Client: The target is a DUF1456 family protein from Cronobacter: MDNAQLTVNLKLIASALKLTRHDLVEIVREGGMEISSTHADKWLRAKGATKIATGNSADYGAHINRTETIKDDEFRALCIGLKPWLDKLSAEK

The starting design is an 87-residue minibinder: SEEEARELKTRMLIGFLGRLFLQVLEGLLEELSPDTAAAEIEDFMKQLFDRIKENDPEDKKMLRMVKEGMKEDWKELKKIVEAAKNQ

Co-folded model of the target and the binder:
């Protein structure tokens, strides 16, 4: 499957389950992979997140792509981790 | 239209869920017997549907479409589990 399509699908499931970028870090960790919350947030950003660089960028005034596509290994980790993550939520209730 | 856009998003979600379930089942079959993996994936599908419903209880059309899609996914997952029993 195309990684761009996987990323769109990730956004849909994150919306349906109300997952935050921090939830995604925890889910992927359950699947055996460590990522930063910023990396997870880049998956969730809208396609138009490529905006003019601002004061928190070394490339002030340049167009910077602020998004990421999810890679196959990251997607696998998310899929593997989602079930044990949901199990933990159920146990806490 | 807005209705058509919502239906398209729901169909895309259903397609992704099918791929999600395949990936999860493949992982379970690497670690568990086919019968145990089948029980685990069925439980996962129920947990996932329940959470989607909890987050959007008023979107009856979406919930019905997702439930119907999961029913079709289950048919395909059962075929994979049965094939694994012959291994």
């Amino acid at each position: 499957m195309d990684n761009a399509q996987l990323t769109v699908n990730l956004k849909l499931i994150a919306s349906a389950l109300k997952l935050t970028r921090h939830d995604l870090v925890e889910i992927v960790r359950e699947g055996g992979m460590e990522i930063s919350s910023t990396h997870a947030d880049k998956w969730l950003r809208a396609k138009g997140a490529t905006k003019i660089a601002t004061g928190n960028s070394a490339d002030y005034g340049a167009h910077i792509n602020r998004t990421e596509t999810i890679k196959d290994d990251e997607f696998r980790a998310l899929c593997i981790g989602l079930k044990p993550w949901l199990d933990k939520l159920s146990a806490e209730k | 239209s807005e209705e058509e856009a919502r239906e398209l998003k729901t169909r895309m979600l259903i397609g992704f869920l099918g791929r999600l379930f395949l990936q999860v089942l493949e992982g379970l079959l690497e670690e568990l017997s086919p019968d145990t993996a089948a029980a685990e994936i069925e439980d996962f599908m129920k947990q996932l549907f329940d959470r989607i419903k909890e987050n959007d209880p008023e979107d009856k059309k979406m919930l019905r479409m997702v439930k119907e899609g999961m029913k079709e996914d289950w048919k395909e997952l059962k075929k994979i589990v049965e094939a694994a029993k012959n291994q």

How does it sit on the target?

Consultant: The structures and binding outcomes here are all computed predictions, not experimental measurements. Two binder helices lie against a mostly helical site. On helix 1, Met12, Leu13 and Phe16 cover the target's Asn9, Leu12, Ile13, Ala16 and Phe75, while Leu20, Gln23 and Val24 surround target Cys79. On helix 2, Phe44 meets target Leu82, Lys83 and Leu86, and Asn55 hydrogen-bonds to the target backbone. Binder Glu30 pairs with target Arg76, and binder Glu40 and Asp43 with target Lys83.

Client: What does the first step, the binder mutation Gln47Lys, do?

Consultant: It scores about level with the start, which remains the current lead. On helix 2, a hydrogen bond to target Asp87 becomes a salt bridge, and the lysine also touches target Ser90. Binder Asp43 loses its bridge to target Lys83, possibly offsetting the gain.

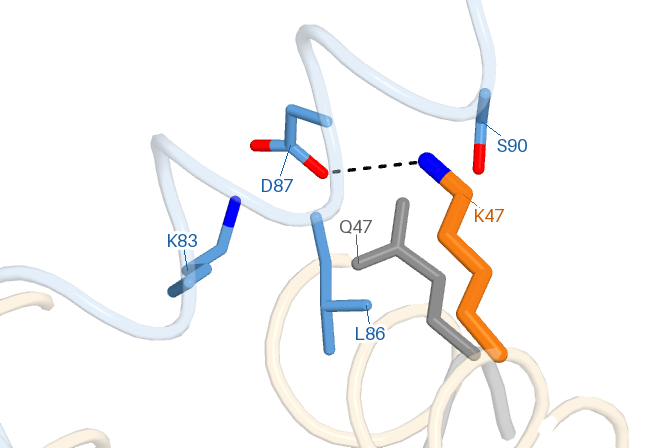
Gln47Lys, with the old side chain gray, the new one orange, and target Lys83, Leu86, Asp87 and Ser90 blue. Throughout, dashed lines are the polar contacts of just the one model drawn; the text goes by what most predictions agree on, which may be fewer bonds.

Client: And Leu48Val, next door?

Consultant: Computed binding goes up, making this the current lead. Leucine rests against target Leu17, whereas valine only grazes target Leu17 and Leu86. Binder Arg51 gains a hydrogen bond to the Leu17 backbone, so the smaller side chain may let its neighbors settle better.

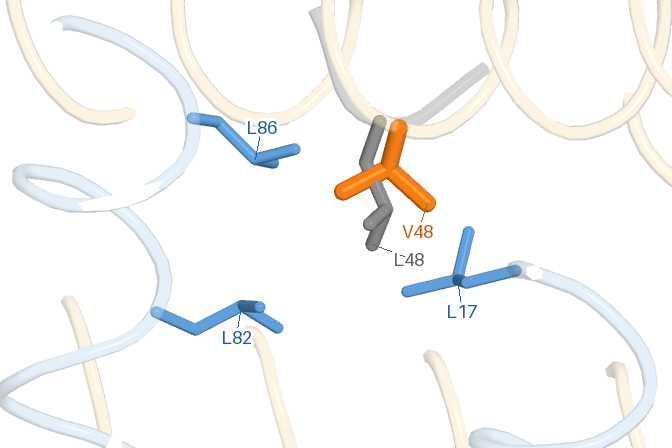
Leu48Val beside target Leu17, Leu82 and Leu86.

Client: What about Glu40Lys on helix 2?

Consultant: The calculation disfavors it. Glutamate forms a salt bridge with target Lys83, which the new lysine hardly reaches. Replacing an attractive pair with like charges is the likely cost.

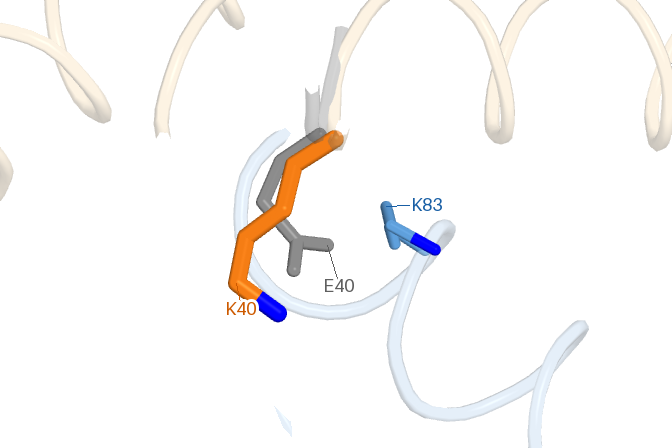
Glu40Lys with target Lys83.

Client: How does Gln23Tyr fare on helix 1?

Consultant: It scores about the same as the current lead and is not kept. Both side chains lie against target Cys79. Binder Val24 and Leu28 pick up contact with target Lys83, without evident benefit.

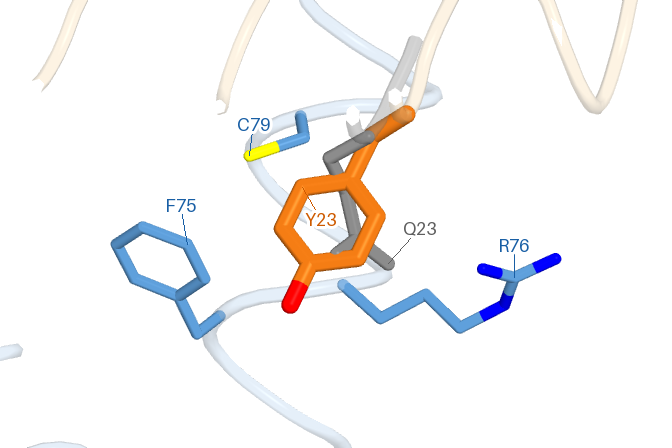
Gln23Tyr near target Phe75, Arg76 and Cys79.

Client: And Phe16Arg, on the same helix?

Consultant: Computed binding goes down sharply. Phenylalanine sits among target Asn9, Ile13 and Phe75, but with arginine no reliable binding arrangement emerges. Burying a charge in this largely nonpolar patch is probably costly.

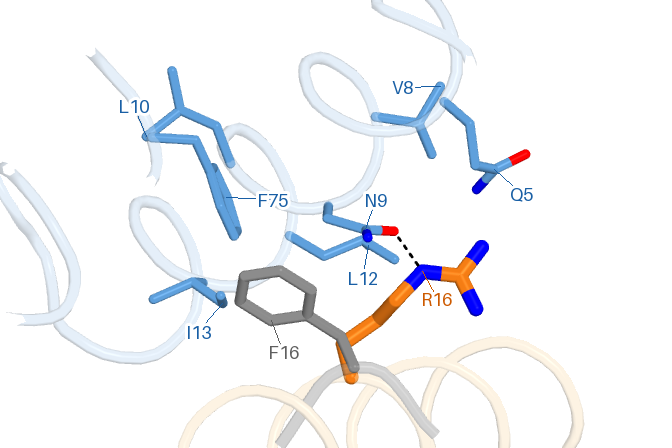
Phe16Arg among target Asn9, Leu12, Ile13 and Phe75.

Client: What happens with Gln47Ile?

Consultant: It scores far below the current lead. Glutamine touches target Leu86 and hydrogen-bonds to target Asp87, a bond isoleucine's side chain cannot make. That loss may matter, though the variant's placement is too uncertain to read contacts from.

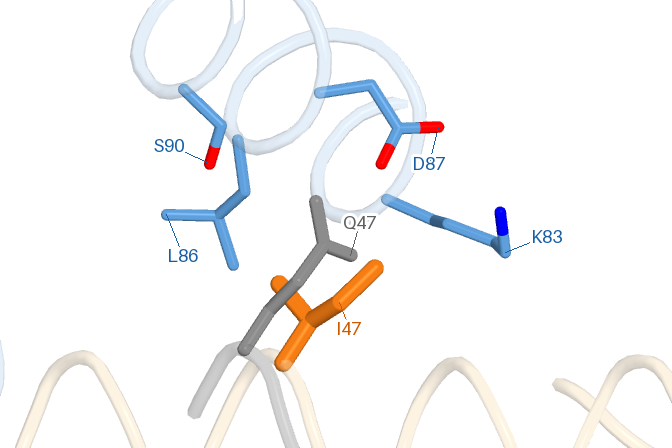
Gln47Ile near target Leu86 and Asp87.

Client: What about Asn55Trp, further along helix 2?

Consultant: This is strongly disfavored by the calculation. Asparagine hydrogen-bonds to the backbone of target Ala16 and Leu17 and touches target Lys18. The tryptophan complex cannot be modelled with confidence; plausibly, the bulky ring cannot match a small amide's close fit.

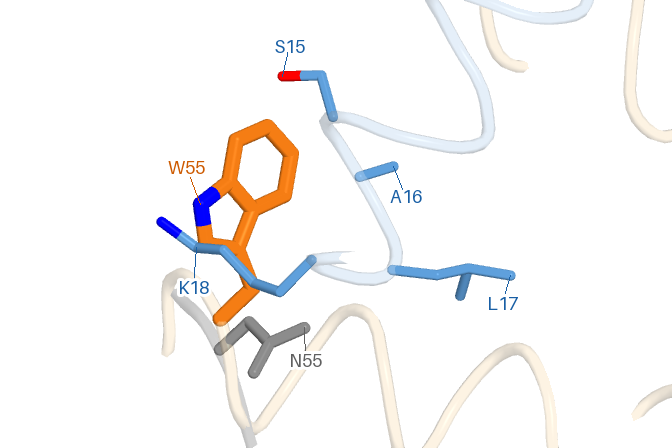
Asn55Trp laid onto the earlier design's pose, with target Ser15, Ala16, Leu17 and Lys18.

Client: And Phe44Trp?

Consultant: Computed binding drops steeply. Phenylalanine nestles against target Leu82, Lys83 and Leu86, while tryptophan leaves the binder without a dependable pose. Both are aromatic, so the larger ring may simply not fit.

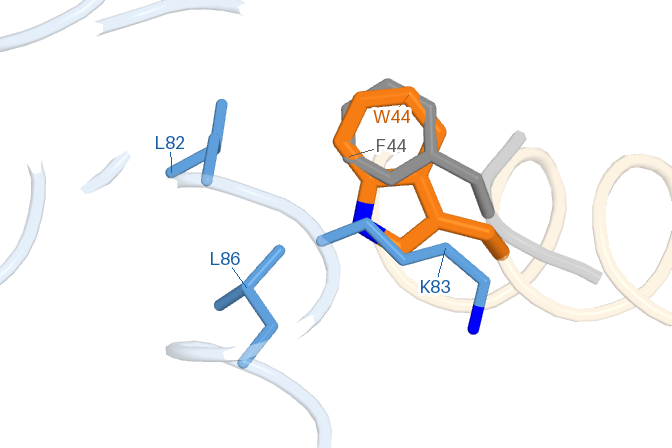
Phe44Trp with target Leu82, Lys83 and Leu86.

Client: What does Gln47Lys do with Val48 in place?

Consultant: It scores far above the current lead and takes its place. Lysine trades glutamine's hydrogen bond for a salt bridge with target Asp87 and gives up contact with target Leu86. Binder Leu28 now reaches target Lys83, and binder Arg51 bonds to the backbone of target Lys18. Only Leu48Val separates this from the first step, so the lysine's value appears to depend on its neighbor.

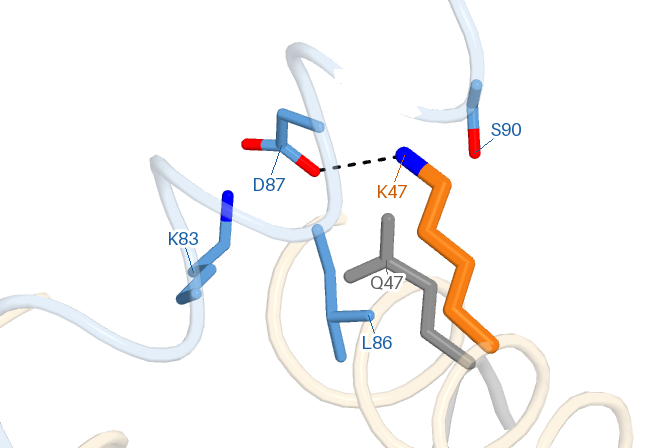
Gln47Lys with target Lys83, Leu86, Asp87 and Ser90.

Client: How about Leu28Met on helix 1?

Consultant: It scores below the current lead. Either side chain touches target Lys83, so the contacts do not explain the decline.

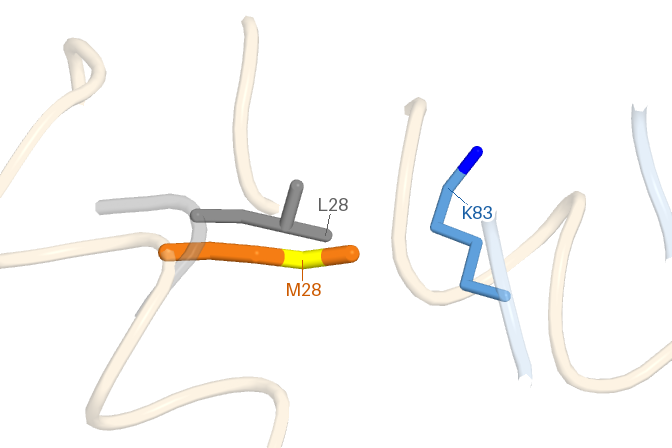
Leu28Met beside target Lys83.

Client: And Phe16Ala?

Consultant: The calculation favors it, and it becomes the current lead. Alanine keeps contact with target Asn9 and Ile13, adds target Leu12 and loses target Phe75. Binder Arg19, Leu20 and Gln23 gain contact with target Phe75, Leu82 and Arg76 respectively, although binder Leu13 leaves target Ile13. Removing the ring may let helix 1 seat more snugly, without the charge that arginine brings here.

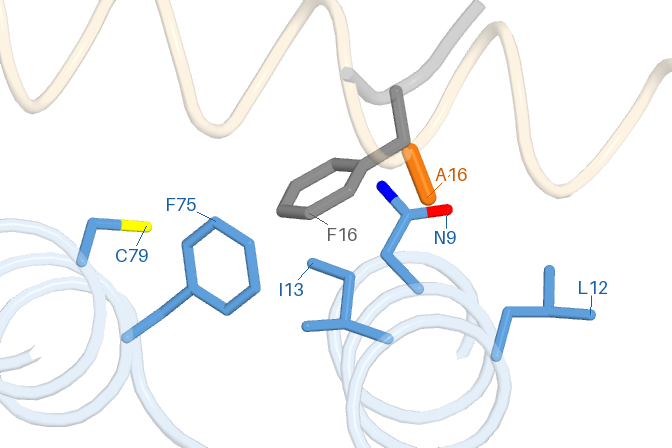
Phe16Ala among target Asn9, Leu12, Ile13 and Phe75.

Client: What does Gln23Arg do?

Consultant: Computed binding is essentially unchanged, so glutamine stays. Arginine keeps contact with target Cys79, exchanges target Arg76 for Phe75, and forms a salt bridge with target Asp72. The cost of stripping water from the charges may cancel their attraction.

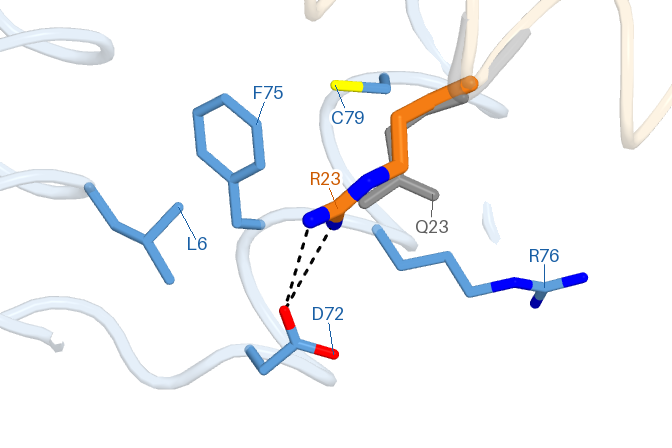
Gln23Arg with target Asp72, Phe75, Arg76 and Cys79.

Client: And Arg19Leu, a turn away on helix 1?

Consultant: It roughly ties with the current lead and is not adopted. Leucine retains the contact with target Phe75 and adds target Met1, while binder Gln23 hydrogen-bonds to target Arg76, all with little net effect.

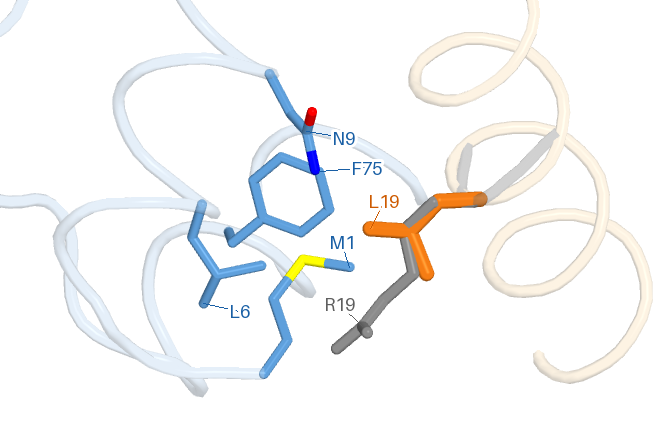
Arg19Leu near target Met1, Leu6, Asn9 and Phe75.

Client: What about Leu28Ile?

Consultant: The calculation has no clear preference, so leucine remains. Isoleucine touches target Lys83 just as leucine does. Given the methionine result, a branched side chain may suit this spot.

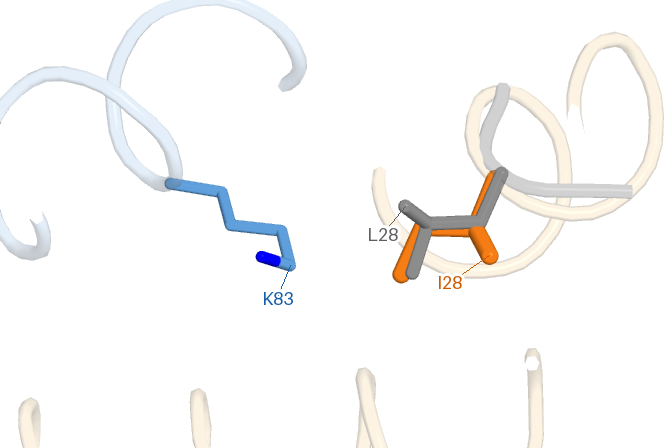
Leu28Ile beside target Lys83.

Client: How does Phe44Asp fare?

Consultant: Computed binding goes down. Aspartate still touches target Lys83 but loses target Leu82 and Leu86. Binder Asp43 gains a bridge to that lysine, yet binder Val24 and Leu28 lose contact with it, and binder Lys47 brings a like charge close. Lost nonpolar packing is probably the main cost.

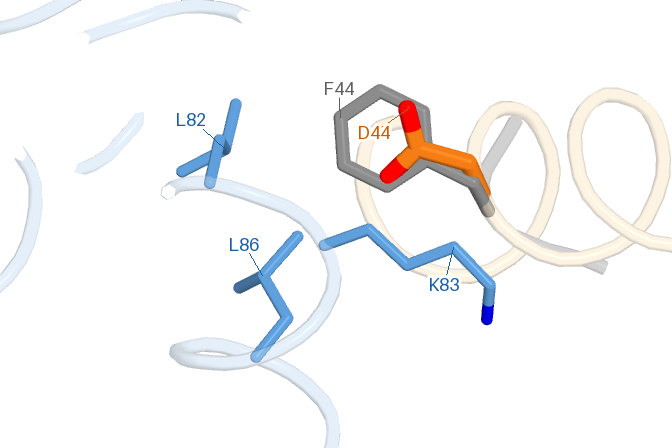
Phe44Asp with target Leu82, Lys83 and Leu86.

Client: And Arg19Val?

Consultant: It scores on a par with the current lead, which stands. Valine, like arginine and leucine, touches target Phe75, suggesting that quite different side chains can supply this contact. Binder Gln23 and Asn55 gain hydrogen bonds to target Arg76 and the target Leu17 backbone respectively, with no clear payoff.

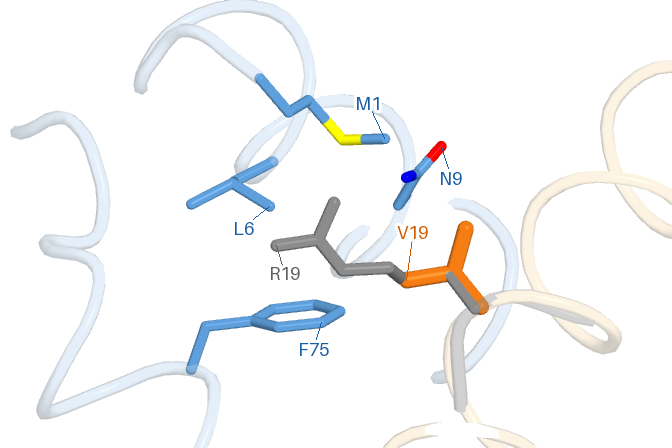
Arg19Val near target Met1, Leu6, Asn9 and Phe75.

Client: Which design comes out best overall?

Consultant: The one carrying Leu48Val, Gln47Lys and Phe16Ala. It scores far above the start, and its interface is predicted with confidence. Its sequence is: SEEEARELKTRMLIGALGRLFLQVLEGLLEELSPDTAAAEIEDFMKKVFDRIKENDPEDKKMLRMVKEGMKEDWKELKKIVEAAKNQ

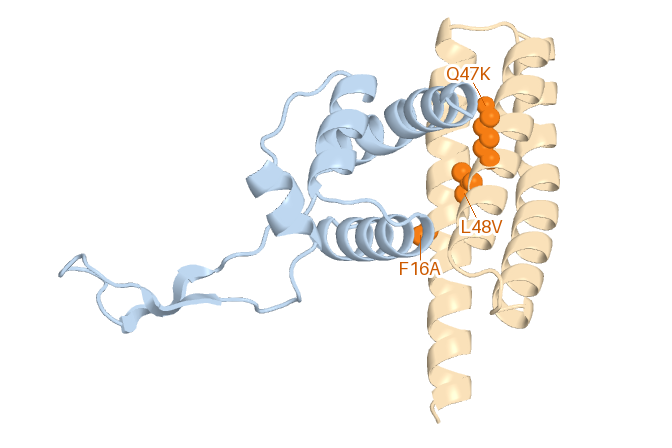
The whole final complex, with the target pale blue, the binder pale orange and the side chains that differ from the start as orange spheres.

Client: So what does this target want from a binder?

Consultant: The predictions favor a well-fitted nonpolar core flanked by matching polar groups. On binder helix 2, that means phenylalanine at 44 against target Leu82 and Leu86, glutamate at 40 for target Lys83, and asparagine at 55 for the target backbone. Lysine at 47, facing target Asp87, is favored when paired with valine at 48. On helix 1, they prefer a small alanine at 16 and leucine or isoleucine at 28, while 19 and 23 tolerate the alternatives tried. Binder Met12, Leu13, Leu20 and Val24 supply further packing, though no step tests them.

The predictions argue most strongly against arginine at binder position 16, tryptophan at 44 or 55, and isoleucine at 47. They also disfavor aspartate at 44, lysine at 40 and methionine at 28.